User: Which surface does my nanobody cover on its target, a putative addiction module antidote protein from Alphaproteobacteria?

Target: MPIKTTKWNLEEHFTTPESQRALLDDALETGDAGHIANAIGIIARARGITEVAEQAGVTRMALYKGLTKDGDPKLSTVLGVLEALGYKLTAKAA

Starting nanobody: QVQLVESGGGLVQAEGSLRLSCLVSGDNVVLPNMGWYRQAPGKQREFVARIGFFGTTSYADSVRGRFTISKDNSKKTLYLQMGSLQPEDTAVYYCRLDDKKVYWGQGTQVTVSS

Structure prediction before any mutation:
């Protein structure tokens, strides 16, 4: 069962580009797919899920279901959404 | 109406330990990006440690290995475990919360005597 603080709209707590970037960086650093999907979902909702879905070329339902702490979205979805949010994925050597 | 209240400061001898706490109170509180900062007399406030929403941590080089930041989401409390304290760690320590806007606590004095 996903742990939901369902009475808290997390997107309301991450409303600035700086806070959204910090959230994404934190999730990426964990290396946990659920945290990463969740972070991207929070940011997409903060910026407007309908607009993000249109820009990413996916349905709203795909984002809503896939970008949660329990989601495992396709890499193509992740990349399309990140691009729509204005991010580029890069890699750093360990 | 978010308020941050630090506690746990005090006077301690060098090589000693202290644990600081920061209680976050208010309506609809989550613990997003939080951190500890400190300010010694005559100096600028400086970064000490940060913990993200998902729990990753970062430390200033001067405290790495000696301090540990943590949080307890159920108690809405941020912690700083400070070990191997030195006189240079003497400062007022402030809790910082970035939630819709930046909040600061009132600070707690830590004094490390030689």
């Amino acid at each position: 069962m996903p742990i939901k603080t369902t009475k808290w709209n997390l997107e309301e707590h991450f409303t600035t580009p700086e806070s959204q970037r910090a959230l994404l960086d934190d999730a990426l650093e964990t290396g946990d797919a659920g945290h990463i999907a969740n972070a991207i979902g929070i940011i997409a909702r903060a910026r407007g899920i309908t607009e993000v879905a249109e820009q990413a070329g996916v349905t709203r339902m795909a984002l809503y279901k896939g970008l949660t702490k329990d989601g495992d979205p396709k890499l193509s979805t992740v990349l399309g959404v990140l691009e729509a949010l204005g991010y580029k994925l890069t890699a750093k050597a360990a | 109406q978010v308020q941050l209240v630090e506690s746990g400061g005090g006077l301690v001898q060098a090589e000693g330990s202290l644990r600081l706490s920061c209680l976050v109170s208010g309506d609809n509180v989550v613990l997003p990006n939080m951190g500890w900062y400190r300010q010694a007399p005559g100096k600028q406030r400086e970064f000490v440690a940060r913990i993200g929403f998902f729990g990753t941590t970062s430390y200033a080089d001067s405290v790495r290995g000696r301090f540990t930041i943590s949080k307890d989401n159920s108690k809405k409390t941020l912690y700083l475990q400070m070990g191997s304290l030195q006189p240079e760690d003497t400062a007022v320590y402030y809790c910082r919360l970035d939630d819709k806007k930046v909040y600061w606590g009132q600070g707690t004095q830590v004094t490390v005597s030689s």

Expert: It covers a mostly helical patch. CDR1 and CDR3 gather around target His13, while CDR2 lies against target Leu23, Asp26, Ala27 and their neighbours. Numbering is sequential along each chain. All structures and binding changes here are computational predictions rather than observations.

User: In CDR2, Phe54 rests against target Leu23, Asp26, Ala27, His35 and Ala39. Where does Phe54→His stand relative to the starting design?

Expert: Level in predicted binding, so the start remains the incumbent. Histidine loses target Leu23 and Ala39 but reaches Thr30 and adds a hydrogen bond to Asp26, which may compensate.

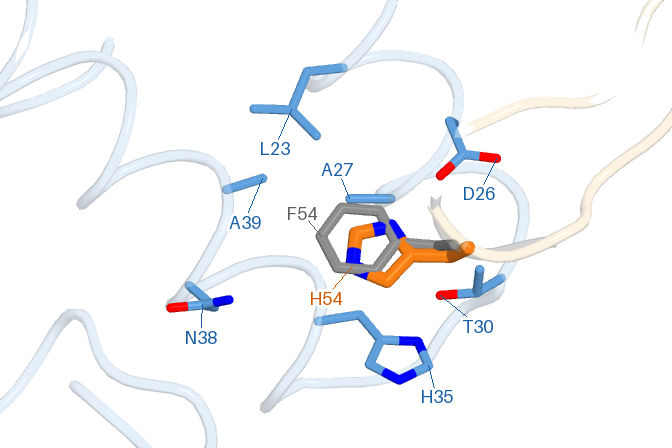
Phe54→His near target Leu23, Asp26 and Thr30, with the old side chain gray, the new one orange and target residues blue. The close-ups each come from a single predicted structure, whose polar contacts are dashed; the text follows the consensus of the predictions, so the two can differ.

User: Asp99 in CDR3 touches and hydrogen-bonds to target His13. What would you anticipate from Asp99→Leu, with Phe54→Tyr at that CDR2 site?

Expert: A predicted decline. Tyr54 keeps the ring contacts and adds hydrogen bonds to target Asn38 and the backbone of His35 and Ala39. However, Leu99 only grazes target His13, and binder Lys100 stops leaning on it. Those losses may outweigh the new bonds.

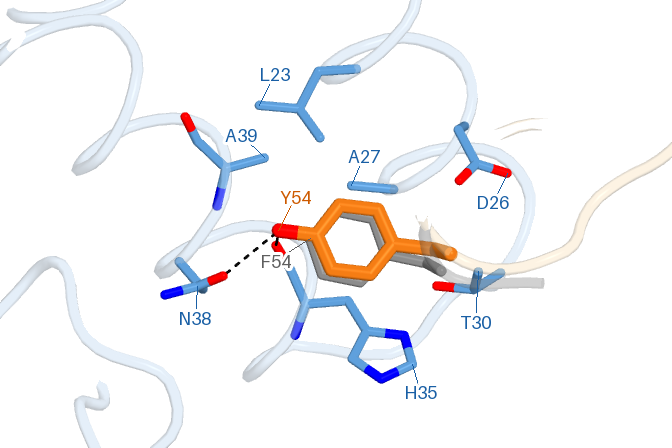
Phe54→Tyr beside target His35, Asn38 and Ala39.

User: Thr56 in CDR2 hydrogen-bonds to target Asp26 and touches Glu29 and Thr30. Would Thr56→Ser be a gain or a loss?

Expert: Neither, as modelled, so it is not adopted. Serine gives up target Thr30, but its hydroxyl and backbone still bond to Asp26, which probably matters more.

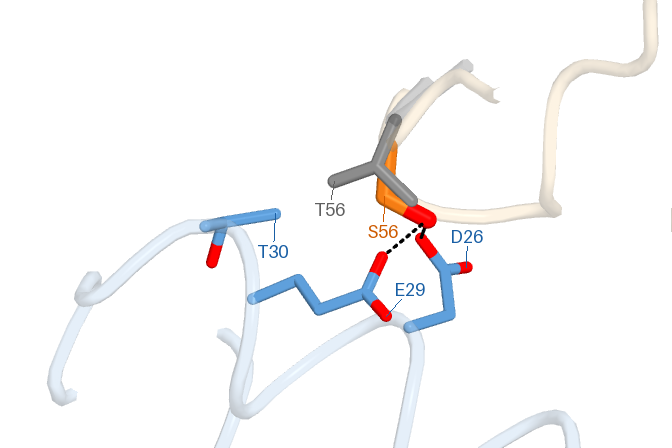
Thr56→Ser beside target Asp26, Glu29 and Thr30.

User: Gly52 in CDR2 just brushes target Asp26, and Lys100 in CDR3 lies against target Glu12 and His13. What do Gly52→Lys and Lys100→Tyr do to the strength of the complex?

Expert: They are predicted to weaken it greatly. No reliable pose emerges, so contacts cannot explain the drop, and either mutation could be responsible.

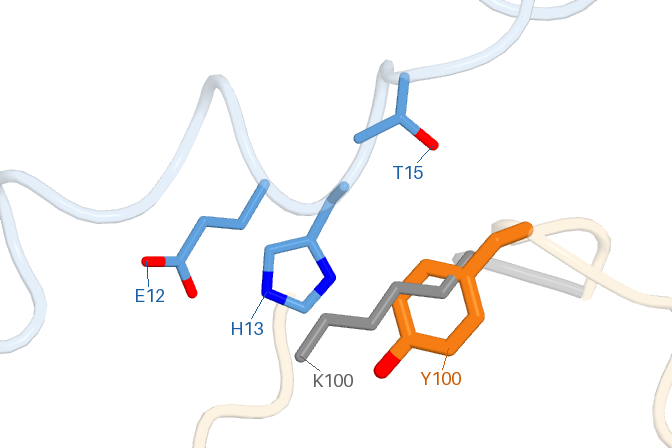
Lys100→Tyr near target Glu12, His13 and Thr15.

User: Asn28 in CDR1 hydrogen-bonds to target His13. Where does Asn28→Tyr stand against the incumbent?

Expert: Far behind in predicted binding. The mutant cannot be placed with confidence, so it is only a guess that the bulky ring disrupts a short polar contact.

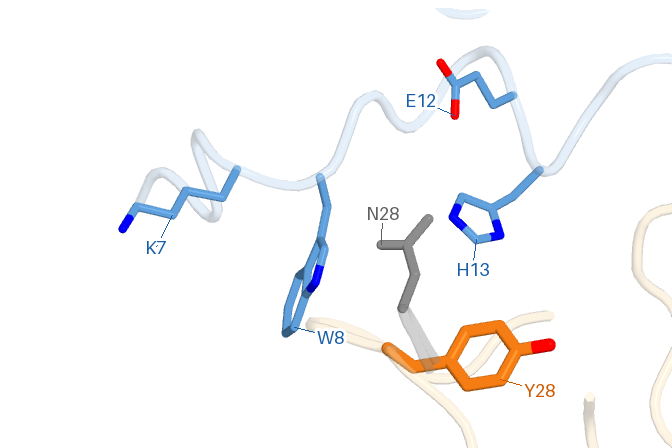
Asn28→Tyr laid onto the earlier design's pose, near target Trp8 and His13.

User: What would you expect from Gly52→Ser alone, where the binder skims target Asp26?

Expert: A steep predicted decline, with no dependable pose. Since even serine is poorly tolerated, the loop may need glycine's tiny size or its unusual backbone angles.

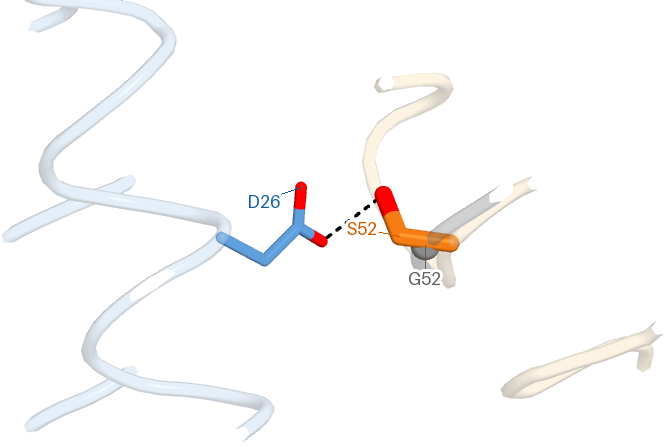
Gly52→Ser near target Asp26.

User: Is Thr56→Gly a gain or a loss, given threonine's contacts with target Asp26, Glu29 and Thr30?

Expert: A computed loss. Only the backbone hydrogen bond to target Asp26 survives. Together with the tolerated serine, this suggests that a side chain able to bond to Asp26 is useful here.

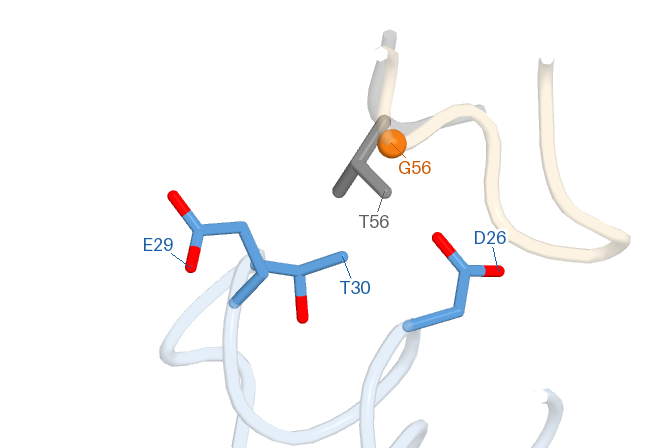
Thr56→Gly beside target Asp26, Glu29 and Thr30.

User: Binder Gly52 borders target Asp26, and binder Phe54 spans target Leu23 and His35. How do Gly52→Val and Phe54→Val affect the complex?

Expert: They weaken it sharply in the prediction, leaving no trustworthy pose. Losing glycine may be enough, as the serine mutant suggests, although removing the ring could contribute.

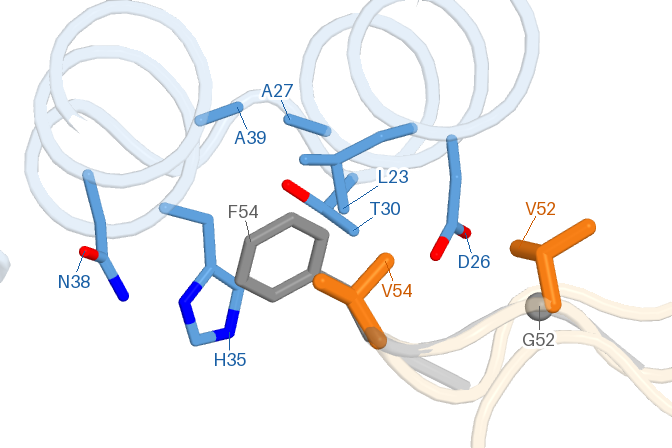
Phe54→Val and Gly52→Val laid onto the earlier design's pose, near target Leu23, Asp26 and His35.

User: In CDR1, Asn28 bonds to target His13 and Pro32 sits against target Phe14. Where does Asn28→His with Pro32→Asp stand?

Expert: Behind the incumbent, by prediction. His28 hardly reaches target His13, while Asp32 still meets Phe14. The missing hydrogen bond could be the cost, as could a charge beside a nonpolar ring.

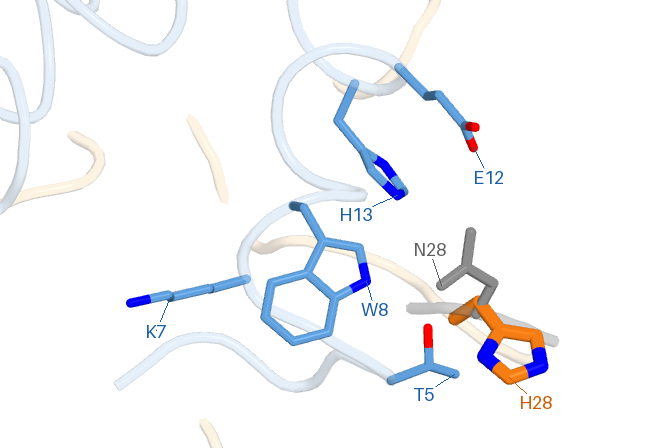
Asn28→His near target Trp8, Glu12 and His13.

User: What would you anticipate from Asn28→Trp with Phe54→Tyr, replacing the partner of target His13 and the ring against target Leu23 and His35?

Expert: A modelled decline. Tyr54 again makes its extra hydrogen bonds. Trp28 lies against target Trp8 and His13, and binder Val29 also reaches Trp8, but binder Val30 and Lys100 lose their packing against His13. The large indole may displace useful neighbours.

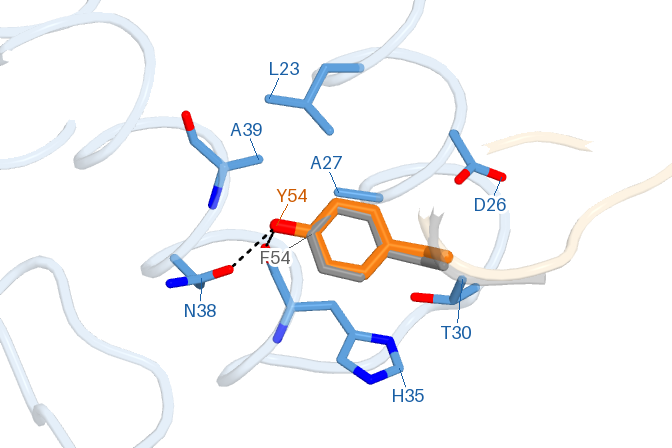
Phe54→Tyr among target Leu23, His35 and Asn38.

User: Would Gly52→Ile with Phe54→Trp be a gain or a loss? Both old residues adjoin target Asp26, and the ring also meets Ala27 and Ala39.

Expert: A large predicted loss, with no credible pose to inspect. It fits the other glycine replacements and says little about tryptophan alone.

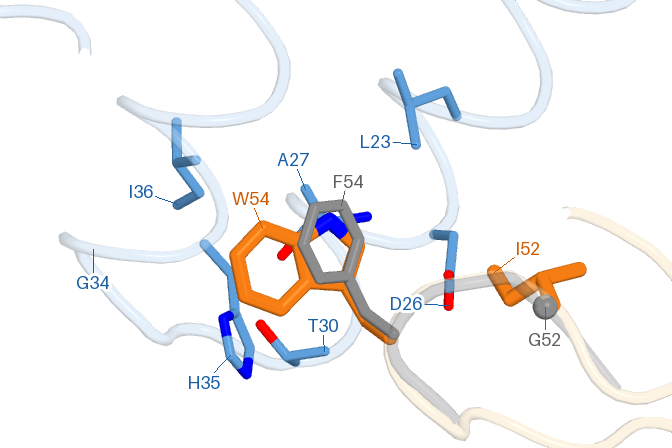
Phe54→Trp and Gly52→Ile laid onto the earlier design's pose, near target Asp26, Ala27 and His35.

User: Binder Phe54 covers target Leu23, Ala27 and His35, while binder Thr56 meets target Asp26, Glu29 and Thr30. What do Phe54→Tyr and Thr56→Asn do to the complex?

Expert: They are predicted to strengthen it, and this mutant becomes the incumbent. Tyr54 bonds to target Asn38 and the backbone of His35 and Ala39, while Asn56 bonds to target Asp26 and Glu29. Binder Arg50 gains a salt bridge to Asp26, and binder Lys100 a backbone bond to target His13.

The backbone bonds from binder positions 53, 54 and 56 to Asp26 disappear, so the new polar network seems to more than replace them. Neither mutation can take the credit alone.

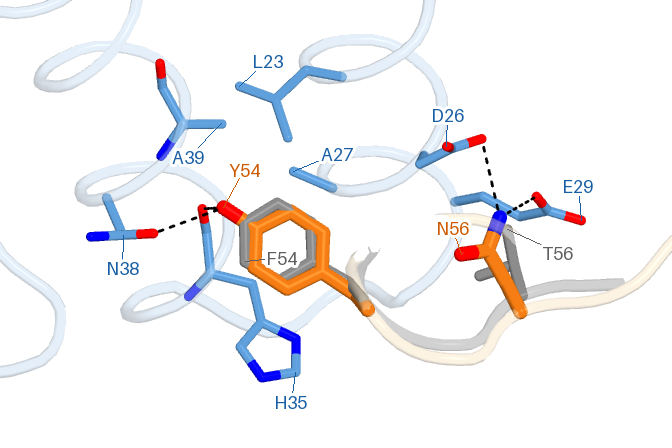
Phe54→Tyr and Thr56→Asn beside target Asp26, Glu29, His35 and Asn38.

User: Where does Arg50→Leu with Tyr54→Leu stand? In CDR2, arginine pairs with target Asp26 and tyrosine bonds to target His35, Asn38 and Ala39.

Expert: Far behind the new incumbent, as computed. Leu50 makes no stable target contact, Leu54 lacks the hydroxyl's bonds and misses target Leu23 and Ala39, and binder Asn56 releases target Glu29. Backbone bonds to Asp26 return, but apparently cannot make up for the lost charge pairing and ring.

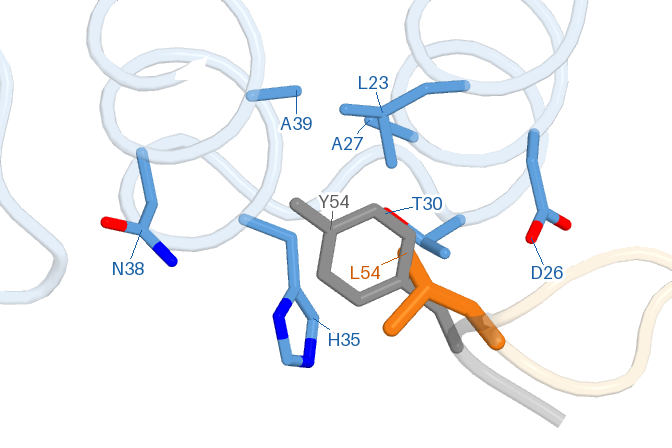
Tyr54→Leu near target Asp26, Ala27 and His35.

User: Binder Lys100 now leans on target His13 and bonds through its backbone to His13 and Thr15. What would you expect from Lys100→Thr?

Expert: A decline in predicted binding. Threonine only skims target Glu12, His13, Thr15 and Thr16. Lysine's long chain may supply packing that holds its backbone in position to bond.

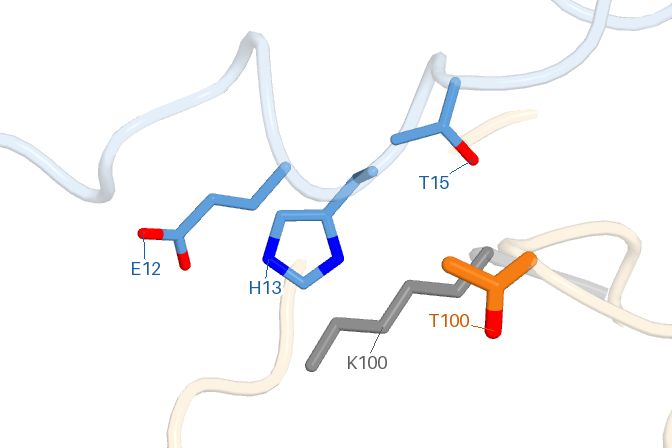
Lys100→Thr near target Glu12, His13 and Thr15.

User: Val30 in CDR1 touches target Trp8 and His13 in the incumbent. Is Val30→Ile a gain or a loss?

Expert: A predicted gain, and it is carried forward. Ile30 keeps target His13 but loses Trp8, so the contacts do not explain the result. The larger nonpolar side chain might simply fit the histidine better.

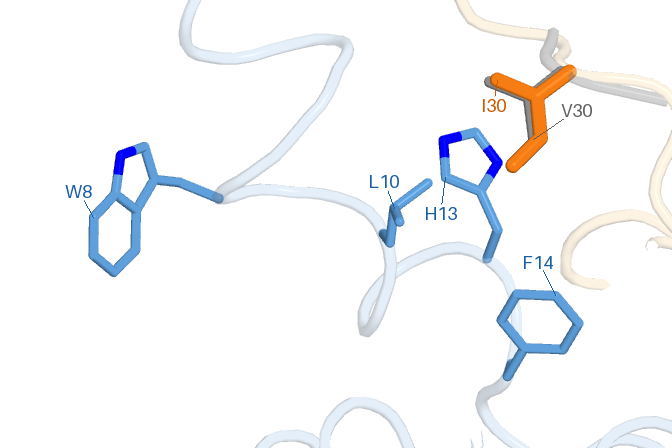
Val30→Ile near target Trp8, His13 and Phe14.

User: With binder Arg50 still paired to target Asp26, and binder Tyr54 bonded to target His35, Asn38 and Ala39, what do Arg50→Asn and Tyr54→Phe do to the complex?

Expert: They are expected to weaken it greatly. Phe54 preserves the ring packing and backbone bonds to target Asp26 reappear, but Asn50 finds no lasting partner. The salt bridge, the hydroxyl's bonds and binder Asn56's bond to target Glu29 all vanish. This suggests the polar network matters, without separating the two mutations.

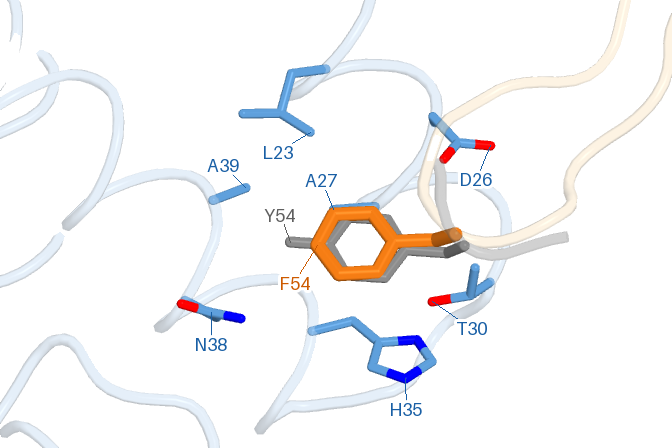
Tyr54→Phe beside target His35, Asn38 and Ala39.

User: Which design comes out best overall?

Expert: The one carrying Val30→Ile, Phe54→Tyr and Thr56→Asn. It is predicted to bind far better than the start, with moderate confidence in the modelled interface.

Its sequence: QVQLVESGGGLVQAEGSLRLSCLVSGDNVILPNMGWYRQAPGKQREFVARIGFYGNTSYADSVRGRFTISKDNSKKTLYLQMGSLQPEDTAVYYCRLDDKKVYWGQGTQVTVSS

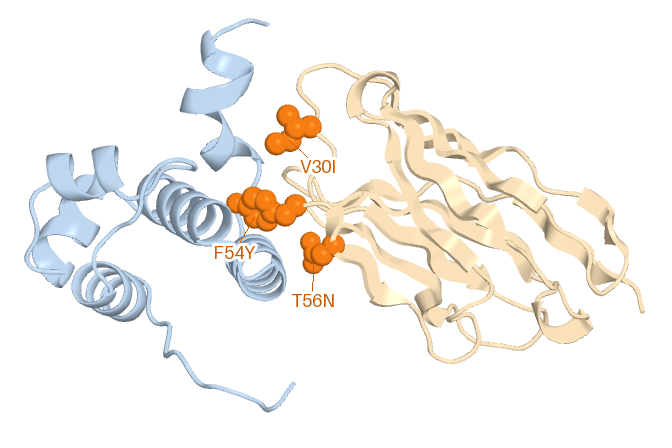
The final complex, with the target pale blue, the binder pale orange and side chains that differ from the start as orange spheres.

User: What does this target want from a binder?

Expert: The predictions favor a CDR2 that combines aromatic packing with polar partners for the target's acidic residues. Binder Arg50 supplies a positive charge for target Asp26, and binder Asn56 an amide for Asp26 and Glu29. Binder Phe53 covers target Phe14 and Leu23, while Tyr54 offers both a ring and a hydroxyl that reaches target His35, Asn38 and Ala39. Positions 50, 54 and 56 are supported as a set, since tyrosine also appears in mutants that fall behind.

Around target His13 and Phe14, they favor the binder's nonpolar Ile30 and long Lys100, with Asn28, Pro32 and the hydrogen-bonding Asp99 retained. They argue against replacing binder Gly52, putting rings at position 28, removing the side chain at 56, or giving up Arg50 and Tyr54 together.